# A minibinder against a bacterial FMN reductase-like protein

The target is a bacterial NADPH-dependent FMN reductase-like domain-containing protein: MKITVISYSLTGNNQALASSLATELSAKLIKITEFKTRTTTTIMLDVLFDRTPQVSPKADALGKNDLVVFVGPVWMGHVATPLRAYLNYIKAKPSPYAFVSISGGSDGANPKLAGELKKRTGQTPVALIDLHVADLLSAGPKRDRDSISAYRLTNGDVKQFTDTILGDLWKVVEKPAVVNV

The starting design is a 74-residue minibinder with three helices: SGFNLFDIKAFKYLKKYSPRFKDEKMKKEFKELKKLYKILKKDYDNGIDDKESEETYKKYKKLLVKIFKPLMQG

Co-folded model of the target and the binder:
């Protein structure tokens, strides 16, 4: 089974998760980078005006896979815009895919995310796992906007999220059999 | 002033998104943003771009970015 993990990360949380998932899945990891440093304004421009930013490597690096696992943040209720080029590639050259995200989540769930993914790829993801820092933090002051924005995943967090994600993926995708002689 | 279609589109997005706000500081900031927006939109529609409008826009822009930033983490 050929699996590729496609990652984008602004703060590092999604990168930590993507690296862990790629290791556990024995997957190729493609880390998306951009030429320009992101600001709040440049992200707003992408989301409000539906822009697809240029990324490296180019989306044709993806090729054909049995499963593609996208790992990246949700911005303003939308898939992080640097992932758009790879989502568009999936529409042109279909592969089954999952979408995984760890974002702040101070506002709760992202109800339009599945619809956006279907529109951009032409298909429903086999799994959509939208994780929130807000759900990790205790009630009260630690759950405020600033604490959520500043939170960086511990190694323990990454392990627990990875185990949960793998469990969910294997429910919808047959786990590769260990073929012994 | 710099108030333009970007600022209007950003506000309209936040207004539609604002029922989701759970953070009390963000709710308070959005209420203030709406107050500044009404002033700026009226000036924009009437072609007014004086020193008072410019000062109001500086407050609006800082607050707009402050509200949007936590929506763009990860």
């Amino acid at each position: 089974m050929k699996i590729t993990v496609i990652s984008y990360s602004l703060t590092g949380n999604n990168q930590a998760l993507a690296s862990s998932l790629a290791t556990e899945l024995s997957a190729k990891l493609i880390k998306i980078t951009e030429f320009k440093t992101r600001t709040t304004t440049t992200i707003m421009l992408d989301v409000l005006f539906d822009r697809t930013p240029q990324v490296s490597p180019k989306a044709d690096a993806l090729g054909k896979n049995d499963l593609v696992v996208f790992v990246g943040p949700v911005w303003m209720g939308h898939v992080a815009t640097p992932l758009r080029a790879y989502l568009n590639y999936i529409k042109a050259k279909p592969s089954p895919y999952a979408f995984v995200s760890i974002s702040g989540g101070s506002d709760g769930a992202n109800p339009k995310l599945a619809g956006e993914l279907k529109k951009r790829t032409g298909q429903t993801p086999v799994a959509l796992i939208d994780l929130h820092v807000a759900d990790l933090l205790s009630a009260g002051p630690k759950r405020d906007r600033d604490s959520i924005s500043a939170y960086r995943l511990t190694n323990g967090d990454v392990k627990q999220f990875t185990d949960t994600i793998l469990g969910d993926l294997w429910k919808v995708v047959e786990k590769p059999a260990v073929v012994n002689v | 002033s710099g108030f333009n279609l970007f600022d209007i589109k950003a506000f309209k997005y936040l207004k539609k998104y604002s029922p989701r706000f759970k953070d009390e500081k963000m709710k308070k900031e959005f209420k203030e943003l709406k107050k500044l927006y009404k002033i700026l939109k009226k000036d924009y529609d009437n072609g007014i771009d004086d020193k008072e409008s410019e000062e109001t826009y500086k407050k609006y822009k800082k607050l707009l970015v402050k509200i949007f930033k936590p929506l763009m983490q990860g």

On the target, the site includes a largely hydrophobic helix (Thr40 to Phe49), a loop bearing Trp75 and Met76, a polar loop around Asp107, and a helix presenting Arg145. The binder approaches mainly with helices 1 and 3, and its C-terminus reaches toward target Leu10.

All structures and outcomes here come from a prediction model rather than measurement, so real binding may differ. Each trial is compared with the baseline, the best design up to that point.

## Helix 3 and the end of helix 1

The first trial, K69R, leaves predicted binding essentially unchanged. Lysine and arginine at this helix 3 position both only graze target Thr40, and the substitution is not kept.

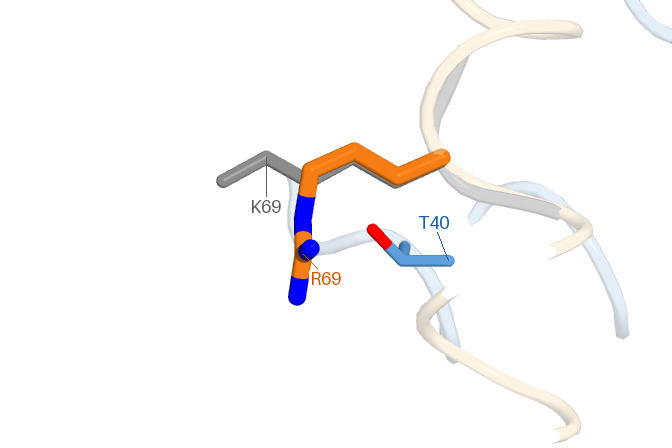
K69R beside target Thr40, with the old side chain in gray, the new one in orange and target residues in blue. Here and below, any dashes link polar atoms that lie close in one sampled model; the text follows the consensus of the predictions, so the two can differ.

R20M+L64G+P70Y is predicted to destabilize the complex severely. Met20, in helix 1, rests against target Pro111 but lacks arginine's hydrogen bond to the target Ala109 backbone. In helix 3, Gly64 gives up contact with target Met44, while Tyr70 gains a hydrogen bond to target Asp146. The losses may outweigh that gain, and glycine can also loosen a helix.

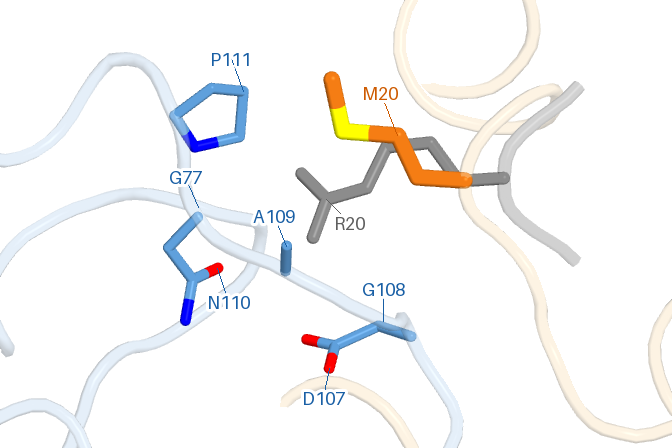
R20M and the target loop from Asp107 to Pro111.

Y13F is predicted to improve binding and becomes the baseline. Phe13, in helix 1, still lies against target Leu48 and Met76, but loses tyrosine's hydrogen bond to the Met76 backbone. The contacts alone do not explain the gain. Possibly the hydroxyl costs more to strip of water than its bond repays.

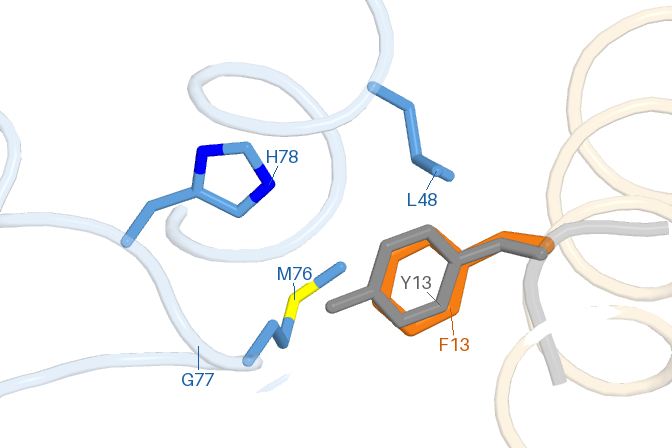
Y13F with target Leu48, Met76 and His78.

## The Arg145 flank, helix 3 and the C-terminus

D23E+K61R+P70I is computed to be roughly neutral and is set aside. Glu23, in the loop after helix 1, forms a salt bridge with target Arg145 but also approaches the negatively charged target Asp107. Ile70 touches Arg145 as proline does, and Arg61 only brushes target Thr41. Binder Glu29 loses its own bridge to Arg145, and binder Leu71 its backbone bond to target Met76, so gains and losses may cancel.

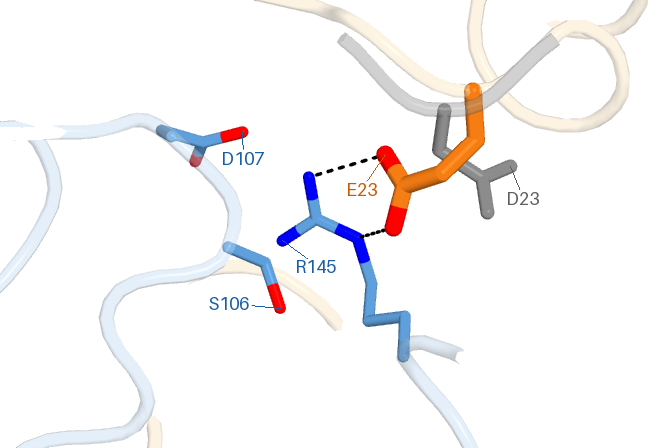
D23E near target Asp107 and Arg145.

With E29N+L64F+F68R, the design is predicted to bind more weakly. Asn29, in helix 2, cannot keep the salt bridge to target Arg145, and Phe64 loses leucine's contact with target Met44. Arg68 hydrogen-bonds to target Thr40 and Thr41 but abandons Met76. A charged group is plausibly a poor replacement for a ring between two methionines, though no substitution is isolated here.

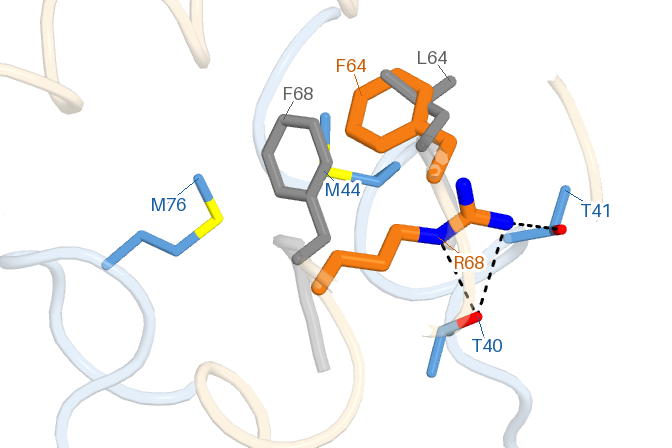
F68R and L64F with target Thr40, Thr41, Met44 and Met76.

E29Q+Q73Y+G74N is superior by the score, and all three substitutions enter the baseline. Gln29 drops the bridge to target Arg145, which binder Asp23 takes up. Tyr73 loses glutamine's hydrogen bond to target Ser149 but lies against both Ser149 and Thr11. Gly74's backbone bonds to target Ser9, Leu10 and Asn14 give way to one with Thr11, and the new Asn74 side chain fits against target Pro73, Ile102 and Ser103, bonding to the Ile102 backbone. The credit cannot be divided among the three.

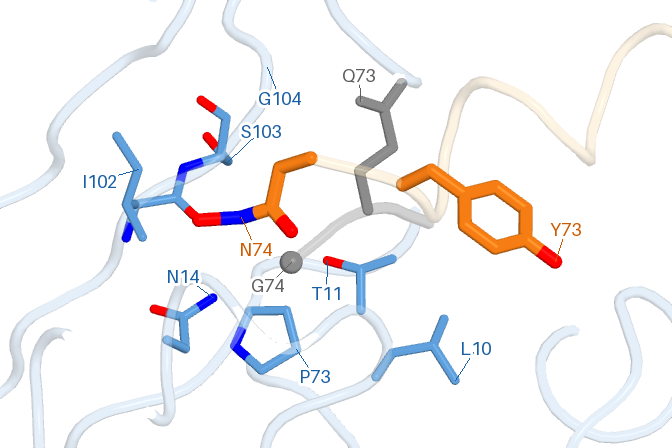
G74N and Q73Y near target Thr11, Pro73, Ile102 and Ser103.

## Helix 1 and the following loop

F13V+F21H+K69N is computed to be highly unfavorable. The model cannot place the binder reliably, so the new contacts are unknown. Phe21 and Lys69 are marginal to the baseline interface, making the loss of the Phe13 ring from target Leu48 and Met76 a likely, though unproven, cause.

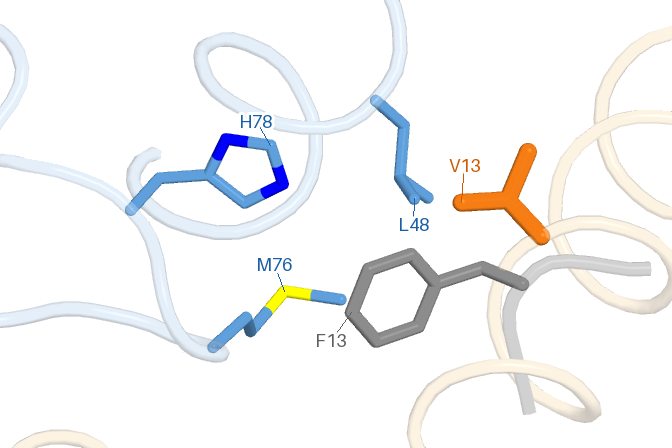
F13V with target Leu48, Met76 and His78.

F6K+K9Y+R20F is predicted to impair binding greatly, and the binder's position is uncertain here too. In the baseline, Phe6 covers target Met44, Leu45, Leu48 and Phe49, and Lys9 leans on Phe49. Arg20 hydrogen-bonds to target Asn110 and the backbone of Asp107, Gly108 and Ala109. A charge on the hydrophobic patch, or a nonpolar ring facing the polar loop, could each be damaging.

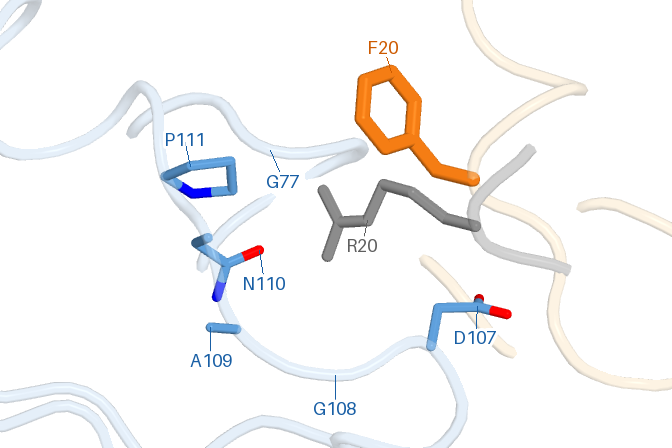
R20F and the target loop from Asp107 to Pro111.

Y17S is predicted to destabilize the complex. Binder Tyr17 spans target Met76 and Asp107 and hydrogen-bonds to the latter, whereas serine holds neither. Binder Arg20 also loses its bond to target Asn110. A hydroxyl apparently needs tyrosine's reach to be useful here.

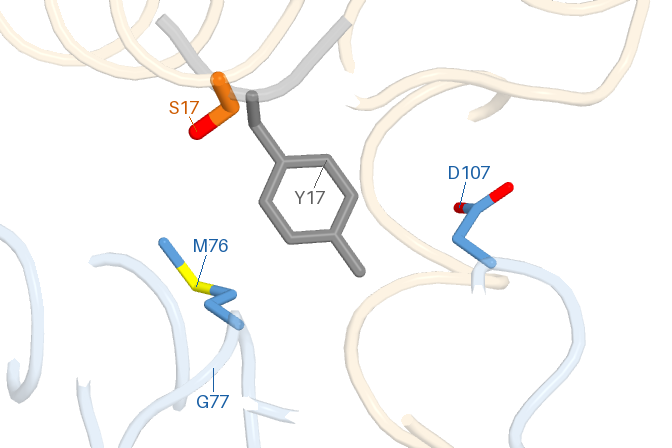
Y17S with target Met76 and Asp107.

L5V makes no appreciable difference to the prediction and is not adopted. Neither side chain, near the start of helix 1, makes lasting contact with the target.

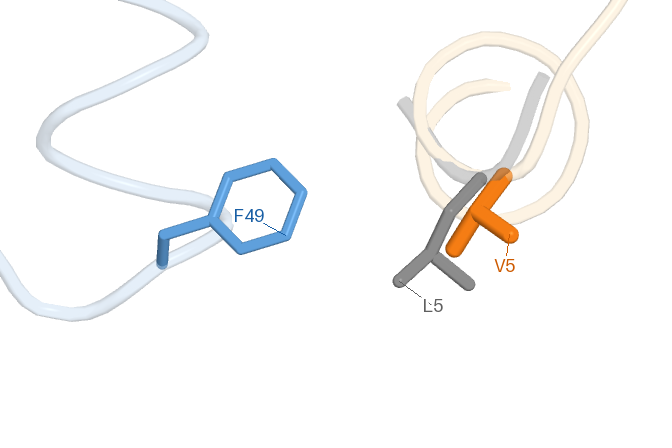
L5V near target Phe49.

K69R, tried on the current baseline, is again computed to be neutral and is left out. Both side chains merely skim target Thr40.

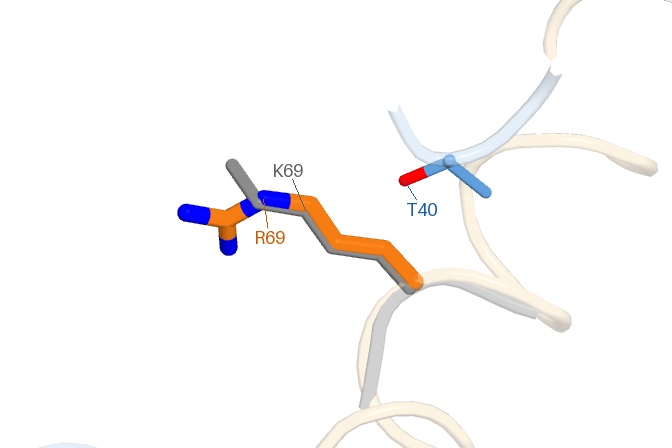
K69R beside target Thr40.

K9R+F21L+D23E is inferior by the score. Arg9 stays against target Phe49 and adds a hydrogen bond to the Leu48 backbone. Glu23 keeps the bridge to target Arg145, and Leu21 remains peripheral. Binder Met72 loses a backbone bond to target Trp75, but the contacts offer no clear explanation.

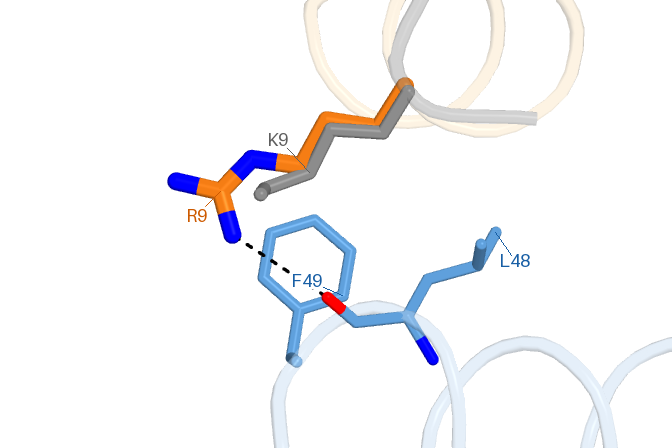
K9R with target Leu48 and Phe49.

## The surfaces around target Met76

Y17T+K22R+F68Y is computed to be unfavorable. Tyr68 preserves phenylalanine's contacts with target Met44 and Met76, and Arg22, in the loop, settles against target Asp107. Thr17, like serine, loses both Met76 and Asp107, which makes it the likeliest cause.

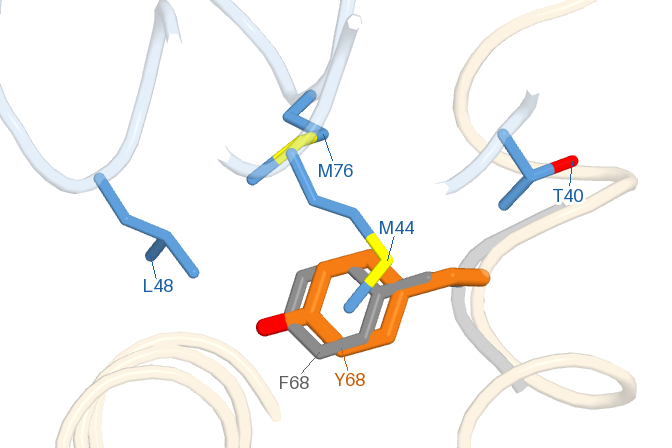
F68Y among target Thr40, Met44, Leu48 and Met76.

M72I+Y73Q+N74G is about level with the baseline by the score and is not carried forward. Ile72, at the end of helix 3, loses target Thr40 but retains Ile43, Trp75 and Met76. Gln73 makes a backbone bond to target Trp75, and Gly74 recovers its original bonds. Since the starting tail does as well in this setting, Tyr73 and Asn74 may not be the source of the earlier gain, or Ile72 may compensate for their removal.

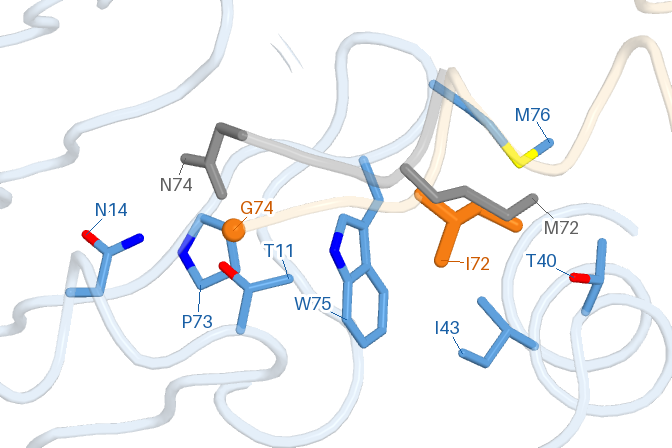
N74G and M72I with target Thr11, Asn14, Ile43, Trp75 and Met76.

After L5F+K69P+M72A, the design is predicted to bind far more weakly. Phe5 hardly reaches target Phe49, and Ala72 loses methionine's contacts with target Thr40, Ile43, Trp75 and Met76. Pro69 may distort helix 3, consistent with binder Leu71 losing its backbone bond to Met76. Either helix 3 substitution could be responsible.

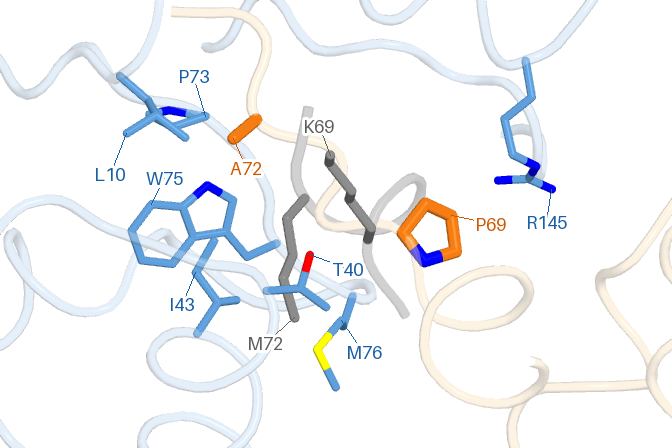
M72A and K69P near target Thr40, Ile43, Trp75 and Met76.

M72W is predicted to impair binding. Tryptophan reaches target Leu10 and hydrogen-bonds to Thr40, but loses Met76. The bulky, rigid ring probably fits this space less well than an aliphatic side chain does.

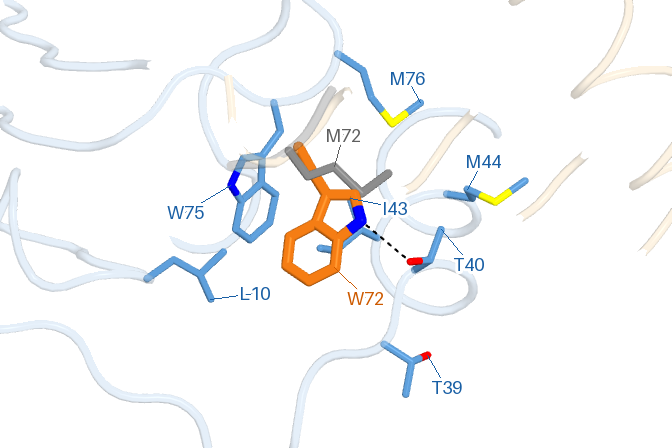
M72W among target Leu10, Thr40, Ile43, Trp75 and Met76.

Y17F+F68W+L71Y is computed to be strongly unfavorable. Phe17 keeps target Met76 but loses Asp107. Trp68 extends to target Val47 and Leu48, while Tyr71 trades leucine's backbone bond to Met76 for hydrogen bonds to target Asp107 and Arg145. Binder Arg20 loses its hold on Asp107. The larger rings may crowd the interface, and the missing hydroxyl at position 17 may add to the cost.

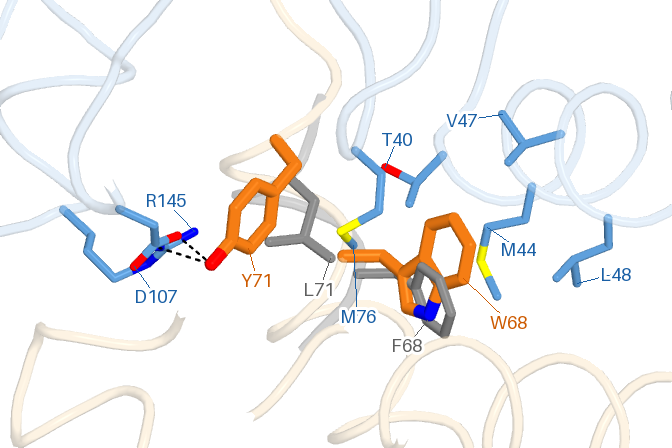
L71Y and F68W with target Met44, Leu48, Met76, Asp107 and Arg145.

## The interface as a whole

The best design carries Y13F+E29Q+Q73Y+G74N. It is far superior to the start by the score, and its interface is predicted with confidence.

Its sequence is: SGFNLFDIKAFKFLKKYSPRFKDEKMKKQFKELKKLYKILKKDYDNGIDDKESEETYKKYKKLLVKIFKPLMYN

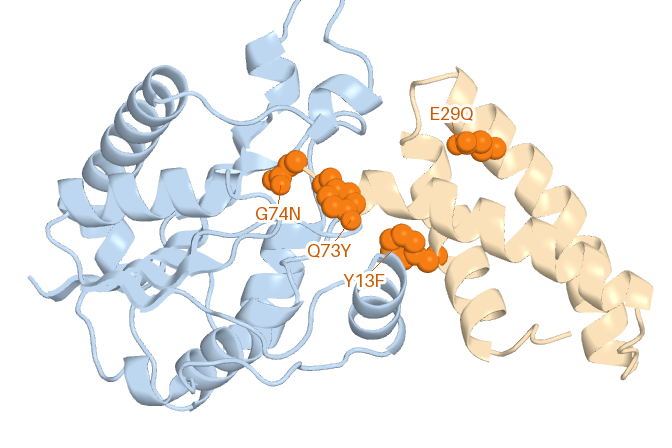
The final complex, with the target in pale blue, the binder in pale orange and the side chains that differ from the start as orange spheres.

The predictions favor hydrophobic cover over target Met44, Leu48, Phe49 and Met76, supplied by binder Phe6, Phe13, Leu64, Phe68 and Leu71. At position 13, phenylalanine is preferred to tyrosine. Position 72 appears to suit a medium-sized nonpolar side chain, methionine or perhaps isoleucine, against target Ile43, Trp75 and Met76.

At the polar edge, they favor Tyr17 reaching target Asp107 and Arg20 bonding to that loop's backbone, although Arg20 is never varied alone. An acidic binder residue pairs with target Arg145, but it need not be at position 29. The tail allows more than one arrangement, and conservative changes at positions 5 and 69 matter little.

The predictions argue against a short side chain at position 17 and tryptophan at 72. Less certainly, they discourage charges on the hydrophobic patch, small residues at 13 or 72, and glycine, proline or larger rings within helix 3. An added hydrogen bond is not in itself a sign of tighter predicted binding against this target.